User: The target is the bifunctional uridylyltransferase/uridylyl-removing enzyme from Burkholderiales, possibly one domain of it: MVKCRLATIGEGLQVTVYLKDQPDLFARICSYFDQKNFSILDAKIHTTRHGYALDTFLVTEPNFANNYRDIISLIEHELTHLLSSAEPLPEPKRGRLSRLSRTFPITPTVDLRADERGQYYLLTVSANDRNGLLYAIASVLATYRISLHTAKIMTLGERVEDVFLVDGPTLNNARSQIQLETDLLDALRV

The starting nanobody, numbered sequentially, is: QVQLVESGGGLVQPGGSLRLSCAASGSFFGILLTGWYRQAPGEQRESVASMLDPDFAEYADSVKGRFTISRDNAKNTVALQMNSLKPEDTAVYYCHAIVEITDRLSEYWGQGTQVTVSS

In silico complex, binder last:
């Protein structure tokens, strides 16, 4: 089940997905919005005790306000179809930087810290904004079988500051953390 | 923290009606999924009714046409109107919610309220 509506707070569309949990669900949803040139601004992910995923996304694109009812219907239909299929994920795009980002590039950074209680990790990513960036990050996380609970995407001019709340066995090993950080840094490069 | 508090259970004759209520309190932005589950002695807990934000409701086949789920976002309450009650509706009824809090979604359950339908 996919339901899409105008967001009640902020600017954009709220997309809610409720279905039996499946592998790589977050990455599949990121791939869809990347292909449609939507930006995900916020995501919250939960798996219920009976094995259902309940995921909510705040998404936007430049022209949604002009025809949002048609866009709502399209998202509900296409995303429902995509999530019912078992099609392989496409490779992440290496999107082009904007002209301003090419003029003022930033060095990407990745920071991984345990939370105060040691139950989760906070993964912080800083990089130049580009199309397909979130899908590229999601693809790396899926490769390492990392569970995502929250993604907050902040765009600050030509850069993004993304924070992910994550866990998984991979994160309990320092060598695996270094490999993950290396692969994330590679995914962040244009 | 979020708390779910149920009320409205009790003893009723077959054919009667009850209204269960669940009040959600605490700090949250909204309720994305809410519903009612029930468990009879010796049975597995089963979904009775659910409502996905804002108002998309689903019902178990055994209660369709007799039960109605509703919510009041101003009061953060969820209700289950149960009409034409049958002895097989006898169970403990649990309020369930998945809410949006500052940094994640979080799942909560009420303590349960007994509904007994007895001739």
């Amino acid at each position: 089940m996919v339901k899409c509506r105008l967001a009640t707070i902020g600017e954009g569309l709220q997309v809610t997905v409720y279905l039996k949990d499946q592998p790589d669900l977050f990455a599949r949803i990121c791939s869809y919005f990347d292909q449609k040139n939507f930006s995900i601004l916020d995501a919250k992910i939960h798996t219920t005790r009976h094995g259902y995923a309940l995921d909510t996304f705040l998404v936007t694109e430049p022209n949604f306000a002009n025809n949002y009812r048609d866009i709502i219907s399209l998202i509900e239909h296409e995303l429902t179809h995509l999530l019912s299929s078992a099609e392989p994920l496409p490779e992440p795009k290496r999107g082009r930087l904007s002209r301003l980002s090419r003029t003022f590039p930033i060095t990407p950074t990745v920071d991984l810290r345990a939370d105060e209680r040691g139950q989760y990790y906070l993964l912080t990513v800083s990089a130049n904004d580009r199309n397909g960036l979130l899908y590229a990050i999601a693809s790396v996380l899926a490769t390492y079988r990392i569970s995502l609970h929250t993604a907050k995407i902040m765009t600050l001019g030509e850069r993004v500051e993304d924070v992910f709340l994550v866990d998984g066995p991979t994160l309990n090993n320092a060598r695996s953390q270094i490999q993950l950080e290396t692969d994330l840094l590679d995914a962040l490069r244009v | 923290q979020v708390q779910l508090v149920e009320s409205g259970g009790g003893l009723v004759q077959p054919g009667g009606s009850l209204r269960l209520s669940c009040a959600a309190s605490g700090s949250f932005f909204g309720i994305l999924l809410t519903g009612w589950y029930r468990q009879a002695p010796g049975e597995q807990r089963e979904s009775v009714a659910s409502m996905l934000d804002p108002d998309f409701a689903e019902y178990a086949d055994s209660v369709k046409g007799r039960f109605t789920i509703s919510r009041d976002n101003a009061k953060n309450t969820v209700a289950l109107q149960m009409n034409s009650l049958k002895p097989e509706d006898t169970a403990v009824y649990y309020c369930h919610a998945i809410v949006e809090i500052t940094d994640r979604l979080s799942e909560y359950w009420g303590q349960g309220t007994q509904v007994t339908v007895s001739s």

Model: Every structure and outcome here is a computed view of the interface, not a laboratory measurement.

User: Suppose the binder has methionine in place of Leu32 and isoleucine in place of Ala57. Does it become a poorer binder?

Model: No, it is predicted to be about as good, so the starting design stays. In CDR1, Leu32 packs against target Leu54 and Thr56, which methionine only grazes. Ile57 just brushes target Met1. Binder Asp53 gains a salt bridge to target Lys3, perhaps offsetting contacts lost elsewhere.

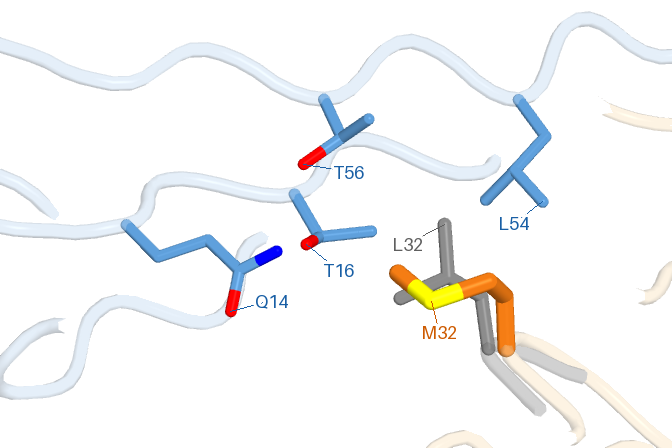
Methionine in place of Leu32 near target Leu54 and Thr56, with the old side chain gray, the new orange and the target blue. In every panel, a dashed line is a polar contact in that particular model; only those that persist from model to model count as bonds in the text.

User: Is a variant with isoleucine in place of Leu33, leucine in place of Ile98, glutamate in place of Asp103 and histidine in place of Arg104 stronger than the running best?

Model: No, it is predicted to be far weaker, with no reliable bound structure. Leu33 and Ile98 both rest on target Leu54, and also on Tyr18 and His46, respectively. Changed branching may spoil that fit, but no single replacement can be blamed.

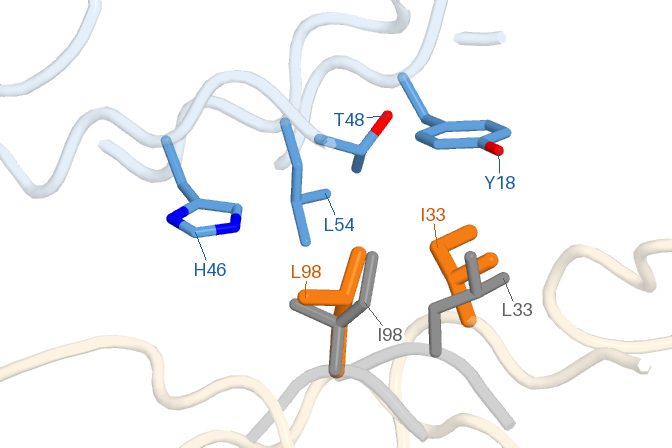
Leucine in place of Ile98 and isoleucine in place of Leu33, near target Tyr18, His46 and Leu54.

User: Are asparagine in place of Leu33, glutamate in place of Asp53, aspartate in place of Pro54 and histidine in place of Leu105 likely to harm binding?

Model: Yes, severe harm is predicted, and the placement becomes uncertain. Leu33 and Leu105, which lies against target Lys44 and His46, both turn polar, probably weakening their packing. Both of the binder's contacts with target Arg5, from Asp53 and Pro54, are also altered.

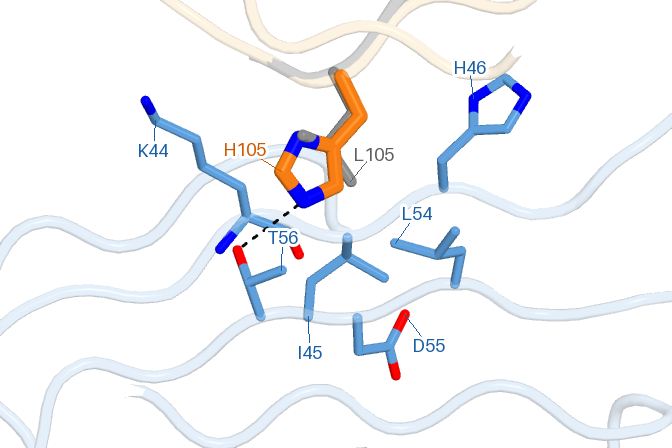
Histidine in place of Leu105, near target Lys44, His46 and Leu54.

User: In which direction do aspartate in place of Leu33, glutamate in place of Asp53, valine in place of Phe56 and valine in place of Ile101 push binding?

Model: Sharply downward in the prediction, with no convincing complex. Aspartate would put a charge beside target Tyr18 and Leu54, where shedding water is costly. Valine may also be too short to cover target Met1 and Lys3 as Phe56 does.

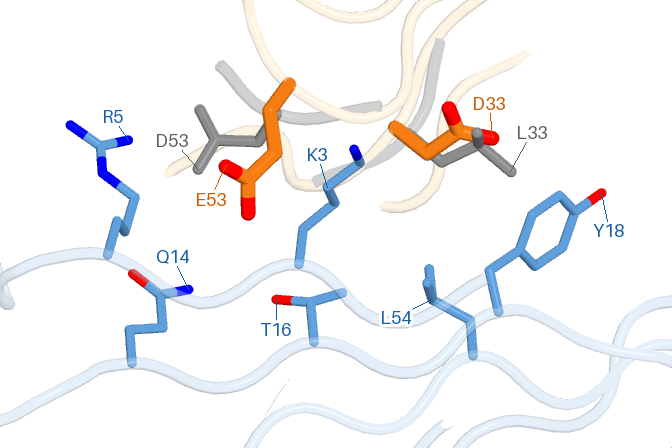
Aspartate in place of Leu33 and glutamate in place of Asp53, overlaid on the earlier pose near target Arg5, Tyr18 and Leu54.

User: Are tyrosine in place of Leu33, glutamate in place of Asp55, histidine in place of Phe56 and glycine in place of Asp103 likely to make the binder stickier?

Model: Yes, it is predicted to be far stickier and becomes the running best. Tyr33 keeps leucine's packing and adds a hydrogen bond to target Tyr18. In CDR2, the longer Glu55 forms a salt bridge with target Arg5, where aspartate has no steady contact. His56 still covers target Met1 and Lys3, while hydrogen bonding to Arg5, Glu76 and the Val2 backbone. Gly103 gives up a backbone hydrogen bond to target Thr150. The new polar bonds plausibly explain the gain, though the credit cannot be divided.

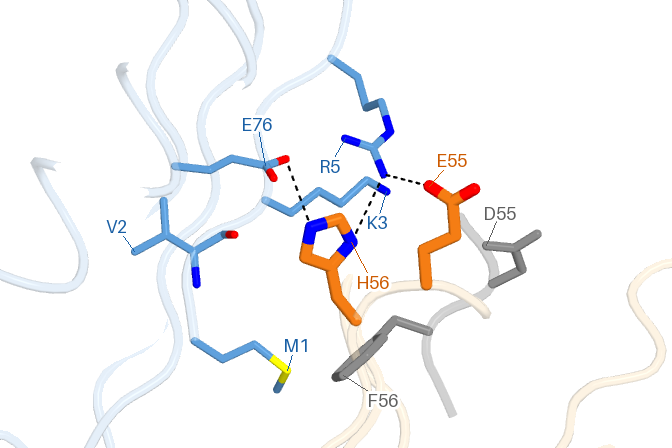
Histidine in place of Phe56 and glutamate in place of Asp55, near target Val2, Arg5 and Glu76.

User: Suppose it now has glutamate in place of Leu52, proline in place of His96, glutamate in place of Gly103 and serine in place of Arg104. Does it become poorer?

Model: Yes, far poorer by prediction, with no dependable pose. Leu52 nestles against target Met1, Lys3 and Thr16, where a charge may fit badly. Serine is too short to copy Arg104's contacts with target Tyr120 and Leu165, and proline could distort the base of CDR3.

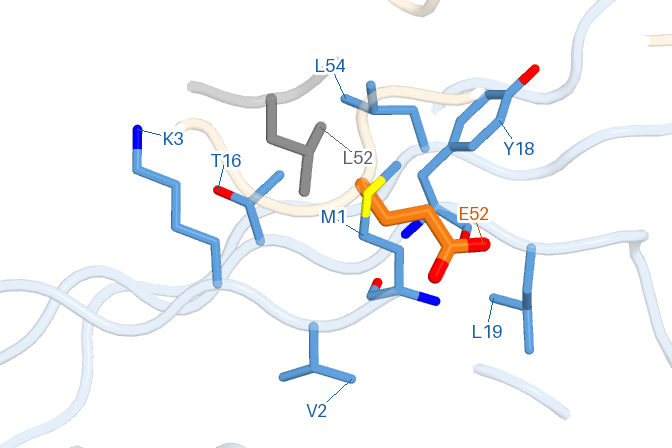
Glutamate in place of Leu52, overlaid on the earlier pose near target Met1, Lys3 and Thr16.

User: Is a variant with phenylalanine in place of Tyr33, asparagine in place of Leu52, arginine in place of Ile98 and phenylalanine in place of Leu105 stronger than the running best?

Model: No, it is predicted to be much weaker and cannot be placed reliably. Phe33 lacks the hydroxyl for bonding to target Tyr18, Asn52 offers less hydrophobic surface, and Arg98 would bring bulk and charge to target His46 and Leu54. Any of these could contribute.

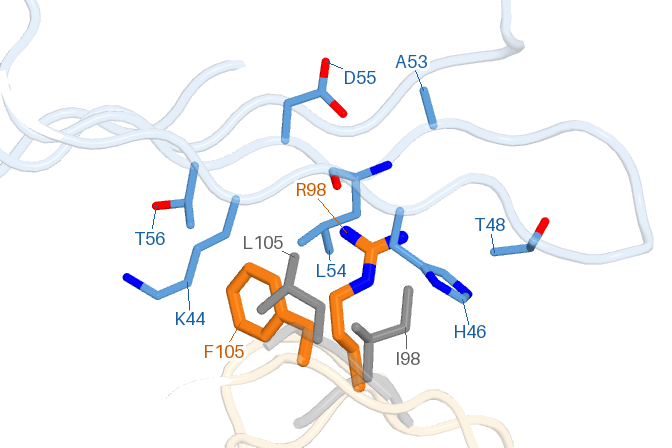
Phenylalanine in place of Leu105 and arginine in place of Ile98, overlaid on the earlier pose near target Lys44, His46 and Leu54.

User: Are asparagine in place of Leu52 and glutamine in place of Glu58 likely to be harmful?

Model: Yes, they are predicted to be very harmful, leaving no credible pose. Both original residues pack against target Met1. Glutamine keeps glutamate's shape, so losing leucine's hydrophobic contact is the likelier cause, although neither replacement appears alone.

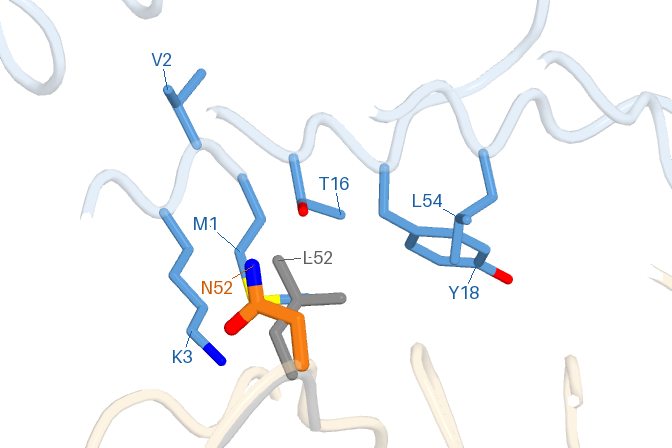
Asparagine in place of Leu52, overlaid on the earlier pose near target Met1, Lys3 and Thr16.

User: Which way do tryptophan in place of Tyr33, phenylalanine in place of Leu52, glutamine in place of Glu55 and asparagine in place of Leu105 push binding?

Model: Steeply downward, the prediction says, with no settled complex. The larger rings may crowd the area around target Tyr18 and Thr16. Neutral Gln55 cannot form a salt bridge with target Arg5, and Asn105 is poorly suited to packing along target Lys44, Ile45 and His46.

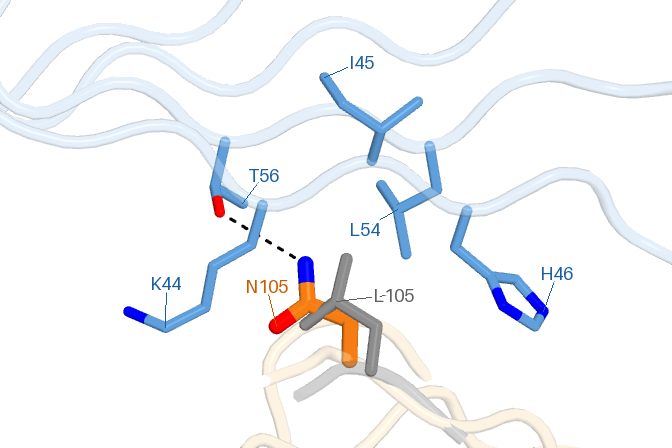
Asparagine in place of Leu105, near target Lys44, Ile45 and His46.

User: Are glutamate in place of Ser50, tyrosine in place of Leu52, glutamine in place of Asp53 and tryptophan in place of Arg104 likely to make it stickier?

Model: No, it is predicted to be far less sticky, and its position is unresolved. Gln53 lacks the charge that pairs with target Lys3 and Arg5. The other replacements add bulk at existing contacts, including Ser50's with target Tyr18, and may not fit.

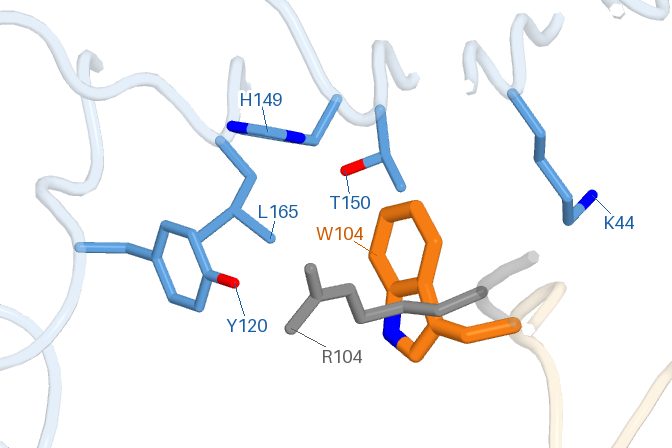
Tryptophan in place of Arg104, overlaid on the earlier pose near target Tyr120 and Leu165.

User: Suppose it has isoleucine in place of Leu52, valine in place of Ala57, glutamate in place of Arg104 and tyrosine in place of Leu105. Does it become poorer?

Model: Yes, it is predicted to be far poorer. Ile52 keeps leucine's partners, and Tyr105 even adds a hydrogen bond to target Thr56. However, Glu104 loses target Tyr120 and Leu165, and both salt bridges to target Arg5 disappear. Those losses seem to outweigh the new bonds.

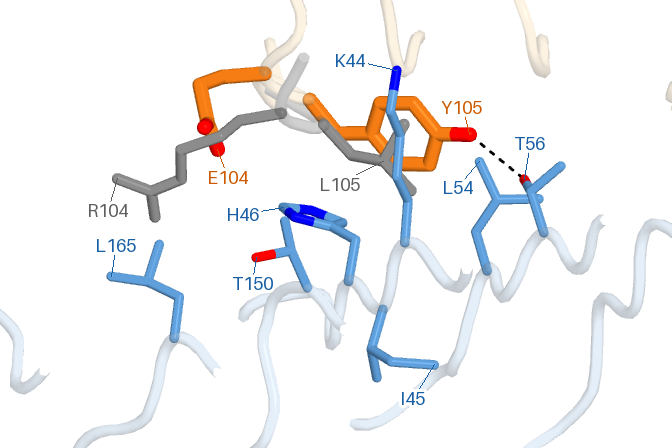
Tyrosine in place of Leu105 and glutamate in place of Arg104, near target Lys44, Thr56 and Thr150.

User: Is a variant with isoleucine in place of Ala57 and glutamine in place of Thr102 stronger than the running best?

Model: Yes, it is predicted to be stronger, and both replacements carry forward. The contacts explain little: position 57 still only brushes target Met1, and 102 has no steady partner. Binder Leu52 gains packing against target Tyr18, so the effect may be indirect.

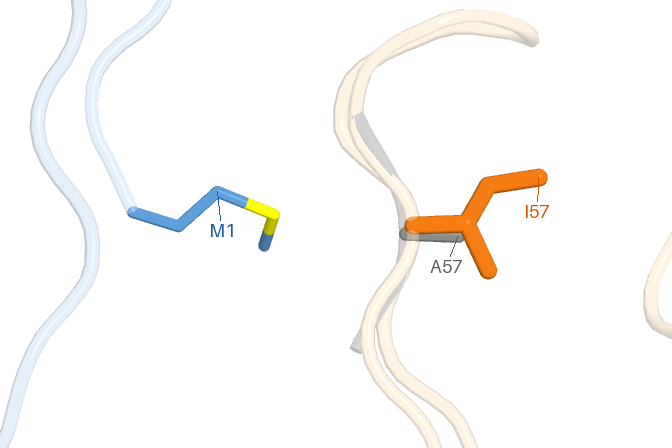
Isoleucine in place of Ala57, beside target Met1.

User: Are tyrosine in place of Ile57 and glutamine in place of Glu100 likely to be harmful?

Model: Yes, they are predicted to be harmful. Gln100 still lies against target Lys44 but loses the salt bridge. Tyr57 gains nothing at target Met1, and neighboring His56 loses its hydrogen bond to the target's Val2 backbone. Either loss could matter.

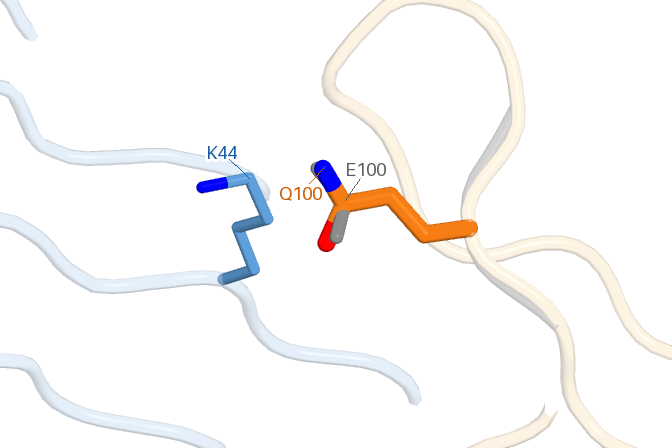
Glutamine in place of Glu100, beside target Lys44.

User: In which direction do tyrosine in place of Phe28, methionine in place of Leu32, leucine in place of Tyr33 and tyrosine in place of Leu105 push binding?

Model: Downward, as predicted here. Position 28 has no steady contact either way. Met32 loosens the packing on target Leu54 and Thr56, and Leu33 loses Leu54 and the hydrogen bond to target Tyr18. Tyr105 again bonds to target Thr56, apparently without compensating.

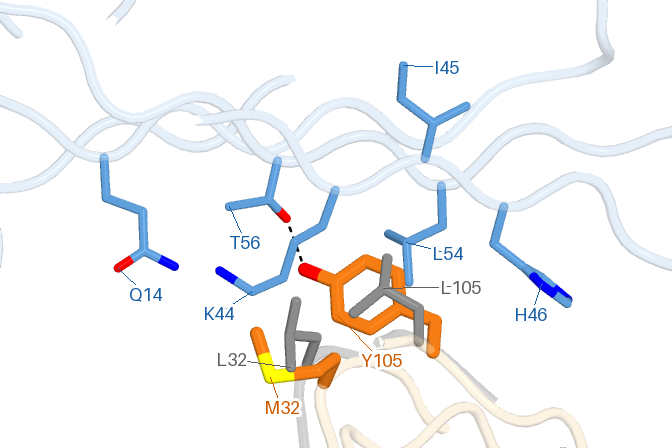
Tyrosine in place of Leu105 and methionine in place of Leu32, near target His46, Leu54 and Thr56.

User: Are methionine in place of Phe29 and leucine in place of Asp53 likely to make it stickier?

Model: No, it is predicted to be much less sticky. Met29 loses the ring's contact with target Ile9. Leu53 touches target Arg5 but cannot form aspartate's salt bridges with it or Lys3. Binder Glu55 and His56 lose bonds too, suggesting that this CDR2 network works as a unit.

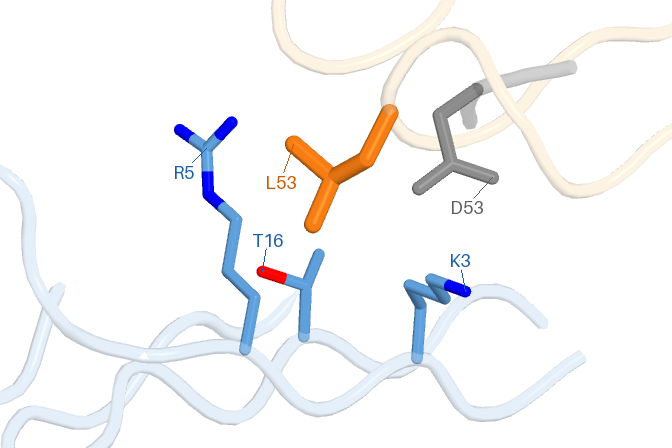
Leucine in place of Asp53, near target Lys3 and Arg5.

User: Suppose it has threonine in place of Leu32 and asparagine in place of Tyr33. Does it become poorer?

Model: Yes, far poorer in the prediction. Both smaller side chains still touch target Leu54, but the packing on target Thr56 and the hydrogen bond to Tyr18 go. Both salt bridges to target Arg5 also vanish, and binder Arg45 approaches the like-charged target Arg49, suggesting a shifted fit.

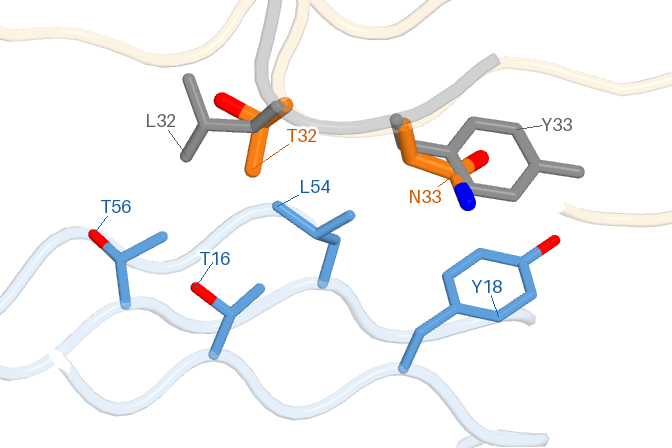
Asparagine in place of Tyr33 and threonine in place of Leu32, near target Tyr18, Leu54 and Thr56.

User: Which design is best overall, and what does this target want?

Model: The design from the twelfth trial, carrying Tyr33, Glu55, His56, Ile57, Gln102 and Gly103, is predicted to bind far better than the start, with a confidently modelled interface.

Its sequence is: QVQLVESGGGLVQPGGSLRLSCAASGSFFGILYTGWYRQAPGEQRESVASMLDPEHIEYADSVKGRFTISRDNAKNTVALQMNSLKPEDTAVYYCHAIVEIQGRLSEYWGQGTQVTVSS

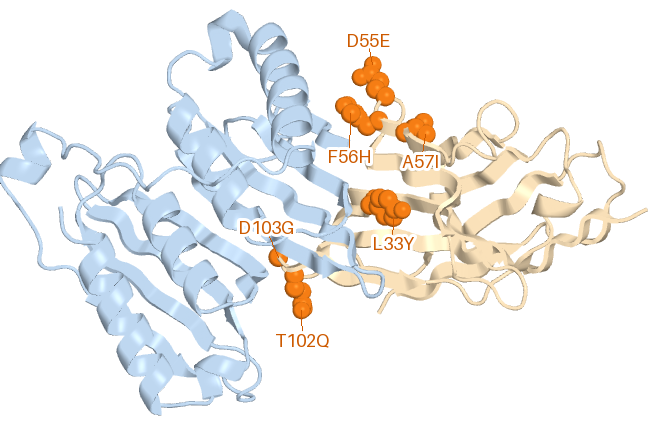
The whole final complex, target pale blue and binder pale orange, with changed side chains as orange spheres.

The predictions favor a hydrophobic center: binder Leu32, Tyr33, Ile98 and Leu105 around target Leu54, and Leu52 against target Met1, Lys3, Thr16 and Tyr18. Around it they favor matched charges, with binder Asp53 and Glu55 facing the target's Lys3 and Arg5, and Glu100 facing Lys44. They also favor side chains that both pack and hydrogen bond: binder Tyr33 at target Tyr18, His56 at Arg5 and Glu76, and Arg104 at Tyr120.

They disfavor neutralizing those acids, putting small polar residues in the center, or replacing Leu52, since every variant that does so scores far lower. Because the replacements all come in groups, these preferences for single positions remain inferences.